The binder covers a largely helical surface of a nitroreductase domain-containing protein, where exposed leucine, valine and alanine side chains lie among many acidic ones, with a strand and loops alongside. The binder is a nanobody of 116 residues, numbered sequentially rather than by an antibody scheme. Every structure and binding outcome described here is computed, not measured.

Target sequence: MDFFETVRRRQSTRRFSDQLVAHEDILTILEAATLAPSATNEQPWHFIVIRDKELKQGMRDVVKAVLEASISETDNQARRKRLARMRFYSTHFAAAPVAIAVLARPWAGGGYGSHPDSTSHDLALQSVAMAVAQLLLAATALGYSSCFASAPAEFAREELEALIGVEPPWFLVGTISLGMAIKQHQERAPRKAIEEVCTFIG

Starting nanobody: QLQLVESGGGLVQAGGSLRLSCTASGSGELSGWFRQGPGKEREFVAVIRRDKTKAYYVDSVKGRFTISRDNAKNTLYLQMNSLKSEDTAVYYCAAFNENSLEIAYWGKGTRVTVSS

Folding the sequences together gives this model.
Amino acid sequence: MDFFETVRRRQSTRRFSDQLVAHEDILTILEAATLAPSATNEQPWHFIVIRDKELKQGMRDVVKAVLEASISETDNQARRKRLARMRFYSTHFAAAPVAIAVLARPWAGGGYGSHPDSTSHDLALQSVAMAVAQLLLAATALGYSSCFASAPAEFAREELEALIGVEPPWFLVGTISLGMAIKQHQERAPRKAIEEVCTFIG
Amino acid sequence: QLQLVESGGGLVQAGGSLRLSCTASGSGELSGWFRQGPGKEREFVAVIRRDKTKAYYVDSVKGRFTISRDNAKNTLYLQMNSLKSEDTAVYYCAAFNENSLEIAYWGKGTRVTVSS
Repeated sequence: MDFFETVRRRQSTRRFSDQLVAHEDILTILEAATLAPSATNEQPWHFIVIRDKELKQGMRDVVKAVLEASISETDNQARRKRLARMRFYSTHFAAAPVAIAVLARPWAGGGYGSHPDSTSHDLALQSVAMAVAQLLLAATALGYSSCFASAPAEFAREELEALIGVEPPWFLVGTISLGMAIKQHQERAPRKAIEEVCTFIG
Repeated sequence: QLQLVESGGGLVQAGGSLRLSCTASGSGELSGWFRQGPGKEREFVAVIRRDKTKAYYVDSVKGRFTISRDNAKNTLYLQMNSLKSEDTAVYYCAAFNENSLEIAYWGKGTRVTVSS
């Protein structure tokens, strides 16, 4: 697929058919992700590929339990409704044929610049985000659909880490859902005009 | 091949206690406990880190249940105190942190029945 066509087609897909993703295609997609730039080439990412349905359901069960606790604790009706919508957005990875737990580690060289401690974490997340973007584009180029979701980690990072054996200095960033979309011709989400997001100087 | 054997289930009156155990024979690492009540979906109960520094529980069992592990015996425990009728379920242990393998392991389960 042409690169710019791939960029135009990539969108977040949260509902998948049961069609399998070939192991060879998963490797090709991950290879593209590992070619992403990173701070000082530290490559502070790790990907746990999960095809096992029971493990994905176990992860869903953990996220659901934590989210339901948050829903029960709020006395604000508007917030409760917002959290209830997150039931799907924090757990849809479990229904995909492939889920990928995305891990990061703090930048080992420490930070640099004026705020070295905070920049170590930021550099790791920036590097991992670039790898994830390449992963999502590679999936689209091969005809698959995908979605990156930070919500599972936002609600249940420590619980999920304990479940799947993630140990410091690694930490869970989020999950990627990967598979074939149930509906093929989805309209692309609206984008701001270039004039709204760009300033030219010179 | 990882094999998981749960034990310790049984019939107990409300307010009573039970201790579940799960022993793994293999290289996988035991992570936690799940349960499935009559007519309900399986739900998370408790998980513990391998280094035993922190354990996490579903809200409905906090303060009543304690997960622990013995790494030398490759055994996971669930101490269940102040049992309630809603704790009636088949309890499953799980090993999900298999190194470089994508195989999840569930035990066969042990039944816990809490009578009123």

At the start, the nanobody's Phe34, Phe44 and Val47 together cover target Val62, Ala65, Ala162 and Leu163, while its Arg42, Arg49 and Lys54 pair with target carboxylates. Each design is made from, and compared with, the best one so far, called the template.

## Design 1

Problem: Is E98S+E102A predicted to be neutral for binding?

Solution: No, it is predicted to be highly beneficial, and it becomes the template. Both mutations lie in CDR3, the third binding loop. Glu102 forms a salt bridge with target Arg51, whereas Ala102 rests against target Ile50 and makes a backbone-to-backbone hydrogen bond with target Val49. The small side chain may let the loop approach this strand, outweighing hydrogen bonds lost by binder Arg42 and Trp106. Position 98 has no lasting contact either way, but its contribution cannot be separated.

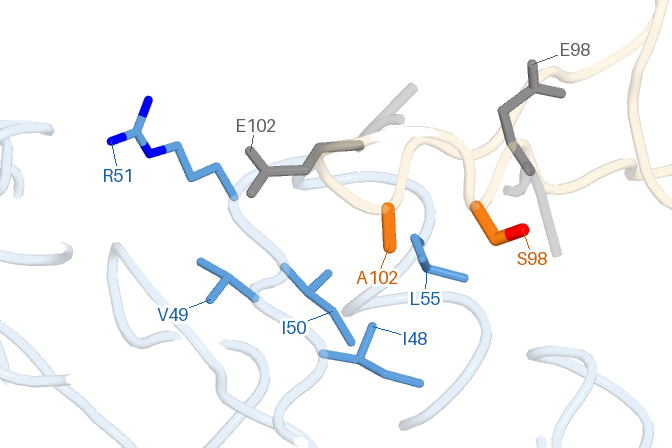
E102A and E98S near target Val49, Ile50 and Arg51, with old side chains gray, new ones orange and target residues blue. These views use one predicted model apiece and draw its polar contacts as dashes; a bond that most other predictions lack is treated as absent in the text.

## Design 2

Problem: In which direction is R49D+F96M+A102Y expected to shift affinity?

Solution: Sharply downward, by prediction. The template's Arg49, in CDR2, pairs with target Glu161 and hydrogen-bonds to the backbone of target Val166, while its Phe96 lies against target Ile164. The variant cannot be placed reliably. Aspartate may be repelled by the acidic patch, and tyrosine may crowd the strand.

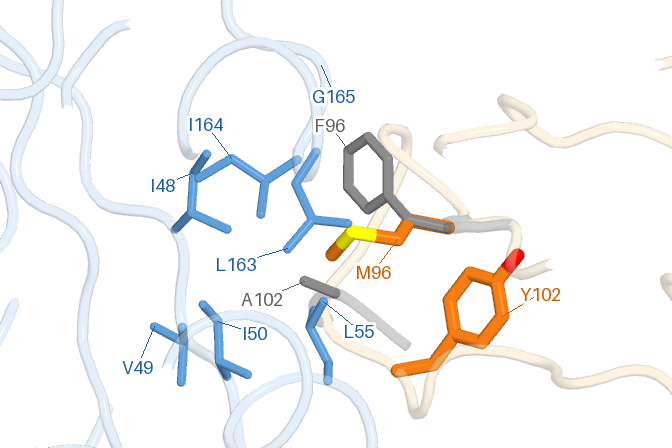
A102Y and F96M, overlaid on the template's pose, near target Ile50 and Ile164.

## Design 3

Problem: If R49P+R50D+I103V were made, would predicted binding suffer?

Solution: Yes, severely, and no dependable binding arrangement emerges. Binder Arg50 only grazes target Glu167, as binder Ile103 does target Asp52 and Leu55. Removing two arginines and adding an acid probably suits this negative surface poorly, and proline may distort CDR2.

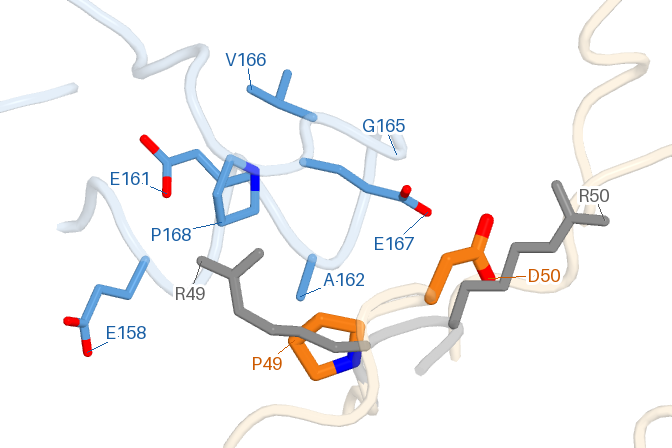
R49P and R50D, overlaid on the template's pose, near target Glu161 and Glu167.

## Design 4

Problem: What is the modelled binding consequence of S31D+F96G?

Solution: Greatly reduced binding is predicted, with no trustworthy pose. In CDR1, Ser31 touches target Leu163 and hydrogen-bonds to its backbone. Aspartate would bring a charge against that leucine, while glycine removes the ring that meets target Ile164. Either could be responsible.

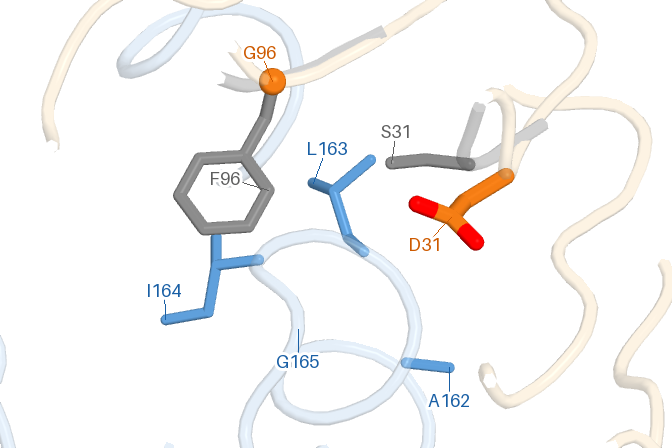
F96G and S31D, overlaid on the template's pose, near target Leu163 and Ile164.

## Design 5

Problem: Is S31M+R49L a neutral change as far as computed binding goes?

Solution: No, it is predicted to be very detrimental. The new contacts are uncertain, but neither hydrophobic side chain can reproduce the serine's hydrogen bond to target Leu163 or the arginine's salt bridge to target Glu161.

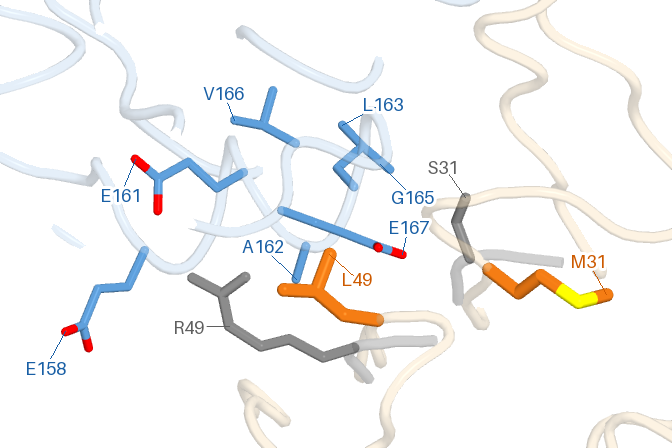
R49L and S31M, overlaid on the template's pose, near target Glu161 and Leu163.

## Design 6

Problem: Which way does R50K+Y56F+F96W move predicted affinity?

Solution: Downward; affinity is expected to drop. At the end of CDR2, Phe56 keeps the tyrosine's packing against target Glu158, Glu159 and Ala162 but loses its hydrogen bond to Glu158. Binder Trp96 gains contacts along target Leu163 to Gly165, including a hydrogen bond to the backbone, and binder Lys50 remains marginal. Binder Arg49 also loses its bond to target Val166, so the lost polar contacts may outweigh the added packing.

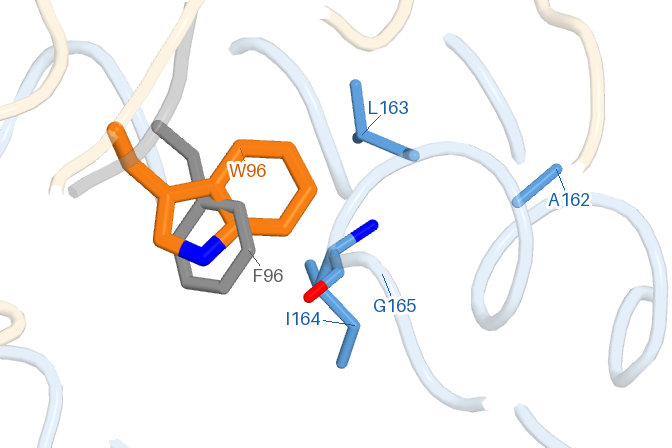
F96W beside target Leu163, Ile164 and Gly165.

## Design 7

Problem: Would modelled binding suffer with S31M+Y56N?

Solution: Yes, a large loss is predicted, and the nanobody finds no convincing placement. Methionine may be too bulky for the serine's place beside target Leu163, and asparagine lacks the ring that the tyrosine lays across the target helix.

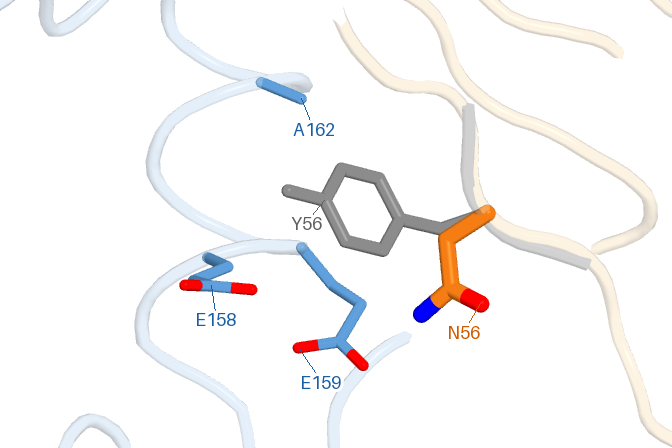
Y56N, overlaid on the template's pose, near target Glu158, Glu159 and Ala162.

## Design 8

Problem: How would you summarise the predicted effect of R49Y+A102S?

Solution: Reduced binding is expected. Binder Tyr49 still touches target Ala162 and hydrogen-bonds to target Glu161 and the Glu158 backbone, but the salt bridge is gone. Binder Ser102 gives up the alanine's hold on target Val49 and Ile50 for glancing contacts. Both losses plausibly contribute.

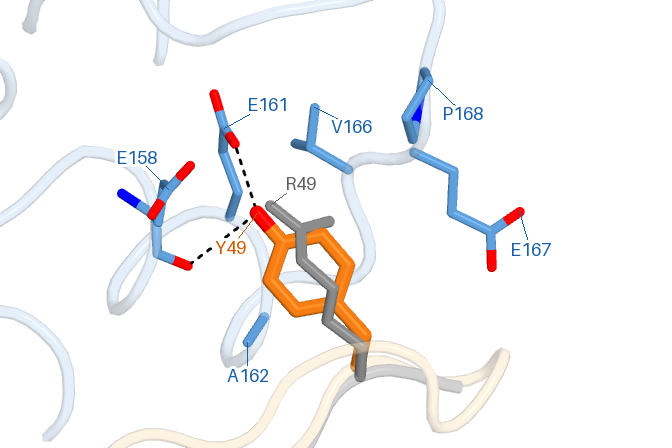
R49Y beside target Glu158, Glu161 and Ala162.

## Design 9

Problem: Is R50H+F96P expected to be neutral for binding?

Solution: No, it is computed to be strongly detrimental, leaving the pose unresolved. Binder Arg50 has little contact to lose, which suggests, without proving, that proline does the damage by removing the ring from target Ile164 and constraining CDR3.

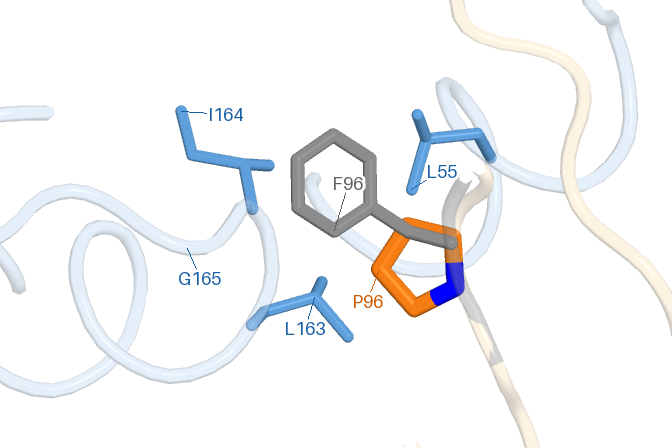
F96P near target Leu55, Leu163 and Ile164.

## Design 10

Problem: In which direction does F96Q+A102V shift computed affinity?

Solution: Steeply downward, by prediction. Binder Gln96 still touches target Ile164 and adds a hydrogen bond to the target Leu163 backbone. Binder Val102 meets target Ile48 and Leu55 but loses the backbone bond to target Val49. A branched residue may fit the strand poorly, and an amide may be costly among hydrophobic neighbours, though the contacts hardly explain so large a drop.

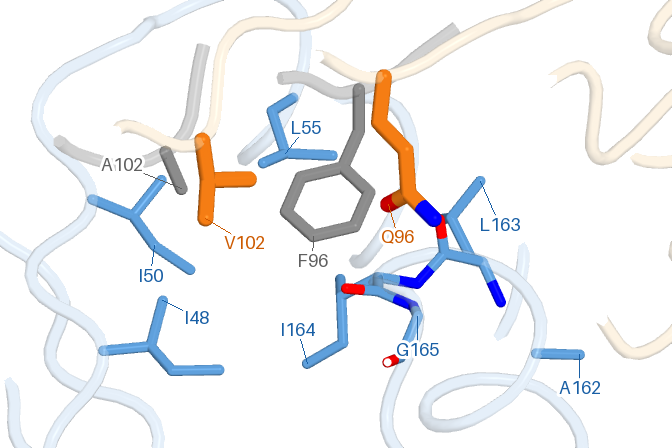
A102V and F96Q near target Ile48, Leu55, Leu163 and Ile164.

## Design 11

Problem: If R49K+F96Y were made, would binding be expected to suffer?

Solution: Yes, predicted binding suffers greatly, with no reliable complex to inspect. Lysine keeps the charge but lacks arginine's broad guanidinium group, which may be needed to reach both target Glu161 and Val166. Tyrosine adds a hydroxyl near hydrophobic target residues. Even conservative mutations can be costly together.

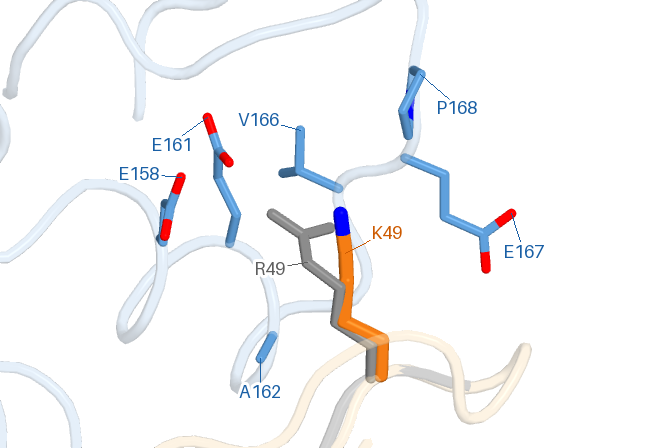
R49K near target Glu161, Val166 and Glu167.

## Design 12

Problem: What does R49L+F96L+A102S mean for modelled binding?

Solution: Much weaker binding is predicted, and the pose is uncertain. The mutations alter the residues that hold target Glu161, Ile164 and Ile50 all at once. Losing the positive charge is one plausible cause.

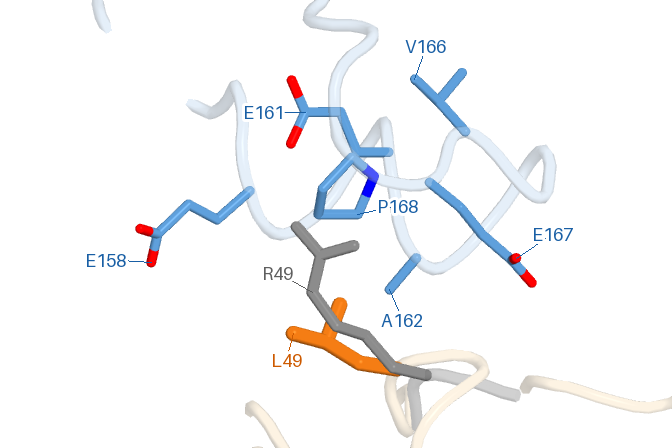
R49L, overlaid on the template's pose, near target Glu161 and Ala162.

## Design 13

Problem: Is Y56W+L101F neutral for predicted binding?

Solution: No, it is predicted to be highly detrimental. The template's Tyr56 lies on the helix at target Glu158, and its Leu101 touches target Val49. Larger rings may not fit, but without a credible pose this remains conjecture.

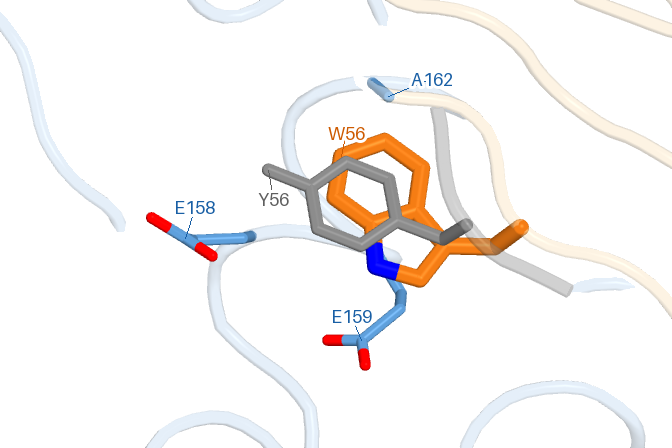
Y56W near target Glu158, Glu159 and Ala162.

## Design 14

Problem: Which way is G28A+S100G+I103V expected to shift affinity?

Solution: Upward; predicted affinity rises, and this design becomes the template. Binder positions 28 and 100 make no persistent contact before or after, and binder Val103 only brushes target Asp52 and Leu55, as the isoleucine does. Binder Arg49 trades its earlier contacts for a salt bridge with target Glu167, against which binder Arg50 now rests. The contacts do not clearly explain the gain, which may come from altered loop shape.

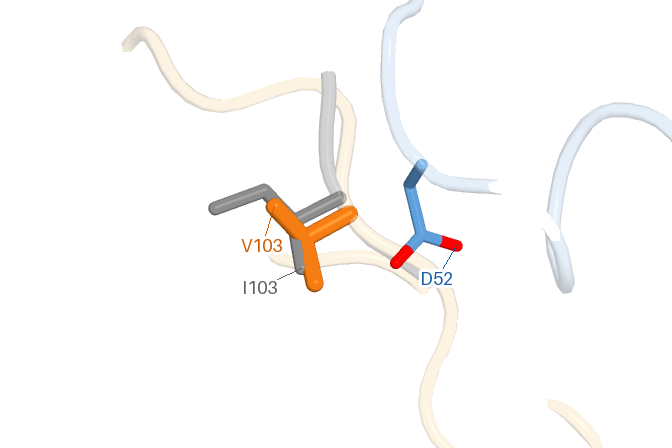
I103V beside target Asp52.

## Design 15

Problem: Would computed binding suffer with S31T+R49I+R50N?

Solution: Yes, a heavy loss is predicted, with no well-defined pose. Both template arginines now engage target Glu167, so neutral replacements probably remove useful attraction. Threonine keeps a hydroxyl but may crowd target Leu163.

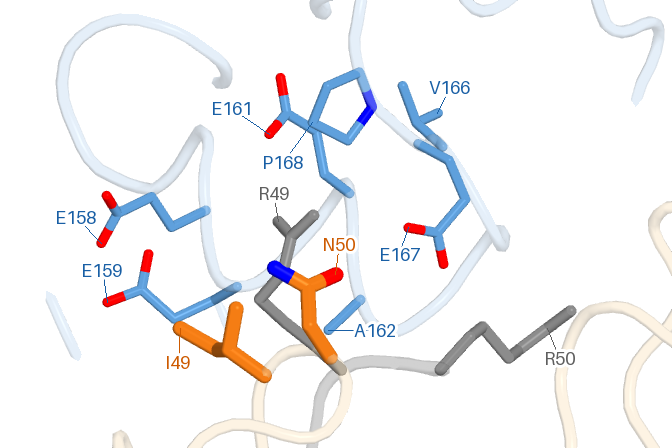
R49I and R50N near target Glu161, Val166 and Glu167.

## Design 16

Problem: What is the predicted binding consequence of E29D+L101S?

Solution: Enhanced binding is expected, and this design becomes the template. Neither position, in CDR1 and CDR3 respectively, holds a stable target contact just before or after mutation. Binder Arg49 regains target Glu161 and Ala162, and binder Arg50 hydrogen-bonds to the target Leu163 backbone. Meanwhile, binder Phe34 releases target Val62 and binder Phe96 releases target Ile164. The benefit seems indirect, perhaps arising from how the loops settle.

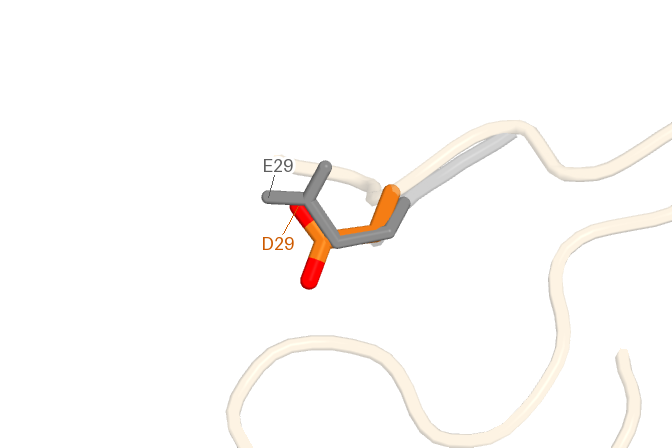
E29D, with no target residue close enough to be drawn.

## Design 17

Problem: Is R49Y+Y56N a neutral change for modelled binding?

Solution: No, it is predicted to be very detrimental, and its placement is unreliable. It removes both the charge facing target Glu161 and the ring covering target Glu158, Glu159 and Ala162, probably loosening the grip on that helix.

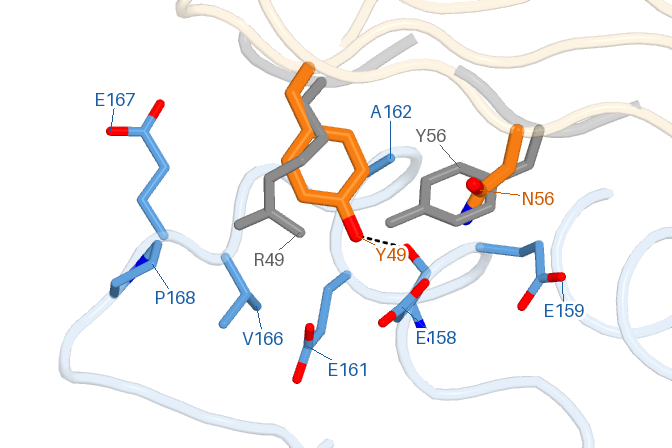
R49Y and Y56N near target Glu158, Glu161 and Ala162.

## Design 18

Problem: In which direction does R50L+D51N+A104L shift predicted affinity?

Solution: Downward; affinity is expected to fall. Binder Asn51 replaces a like-charge approach to target Glu167 with a hydrogen bond, and binder Leu104 keeps the alanine's contacts with target Asp52, Glu54 and Leu55. However, binder Leu50 loses the arginine's hydrogen bonds to the backbone of target Ala162 and Leu163. That loss, along with rearranged packing of the binder's phenylalanines, may outweigh the relief of repulsion.

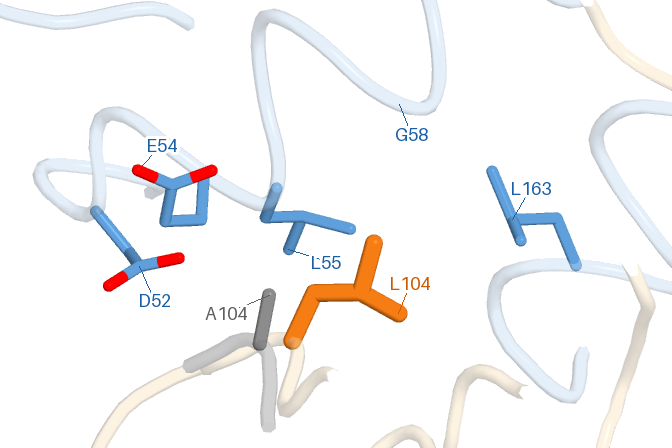
A104L beside target Asp52, Glu54 and Leu55.

## What the target wants

Design 16 is the best overall and is predicted to bind far better than the start. It carries G28A+E29D+E98S+S100G+L101S+E102A+I103V.

Final nanobody: QLQLVESGGGLVQAGGSLRLSCTASGSADLSGWFRQGPGKEREFVAVIRRDKTKAYYVDSVKGRFTISRDNAKNTLYLQMNSLKSEDTAVYYCAAFNSNGSAVAYWGKGTRVTVSS

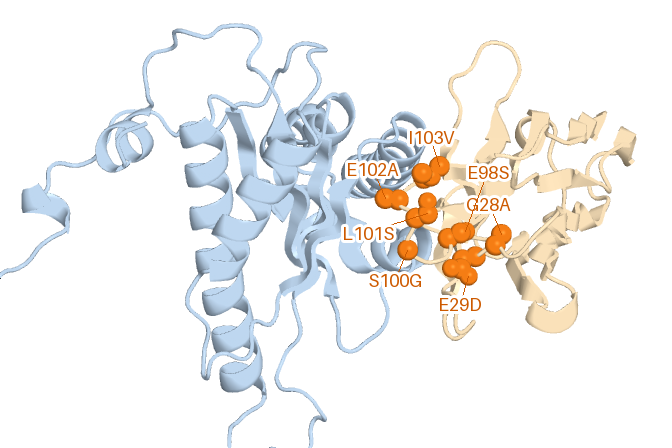
The final complex, with the target pale blue, the binder pale orange and side chains that differ from the start as orange spheres.

The predictions favor a hydrophobic centre surrounded by complementary charges. Binder Phe34, Phe44, Val47 and Phe96 cover target Leu55, Val62, Ala162 and Leu163. Around them, binder Arg42 pairs with target Glu54 and Asp61, binder Arg49 with target Glu161, binder Lys54 with target Glu158, and binder Glu41 with target Lys64.

They also favor keeping the binder's hydrogen-bonding side chains: a small Ser31 and a long Arg50 reaching the target backbone near Leu163, and Tyr56 offering both ring and hydroxyl to target Glu158. In CDR3, the preferred designs have alanine at position 102, beside target Ile50, with small residues just before it.

The predictions argue against replacing binder Ser31, Arg49, Arg50, Tyr56 or Phe96, or enlarging Ala102. Every design that does so fares worse, although each combines several mutations and none isolates a cause. The computed gains come from leaving the main contact residues in place and adjusting the nearby loops, mostly toward smaller side chains.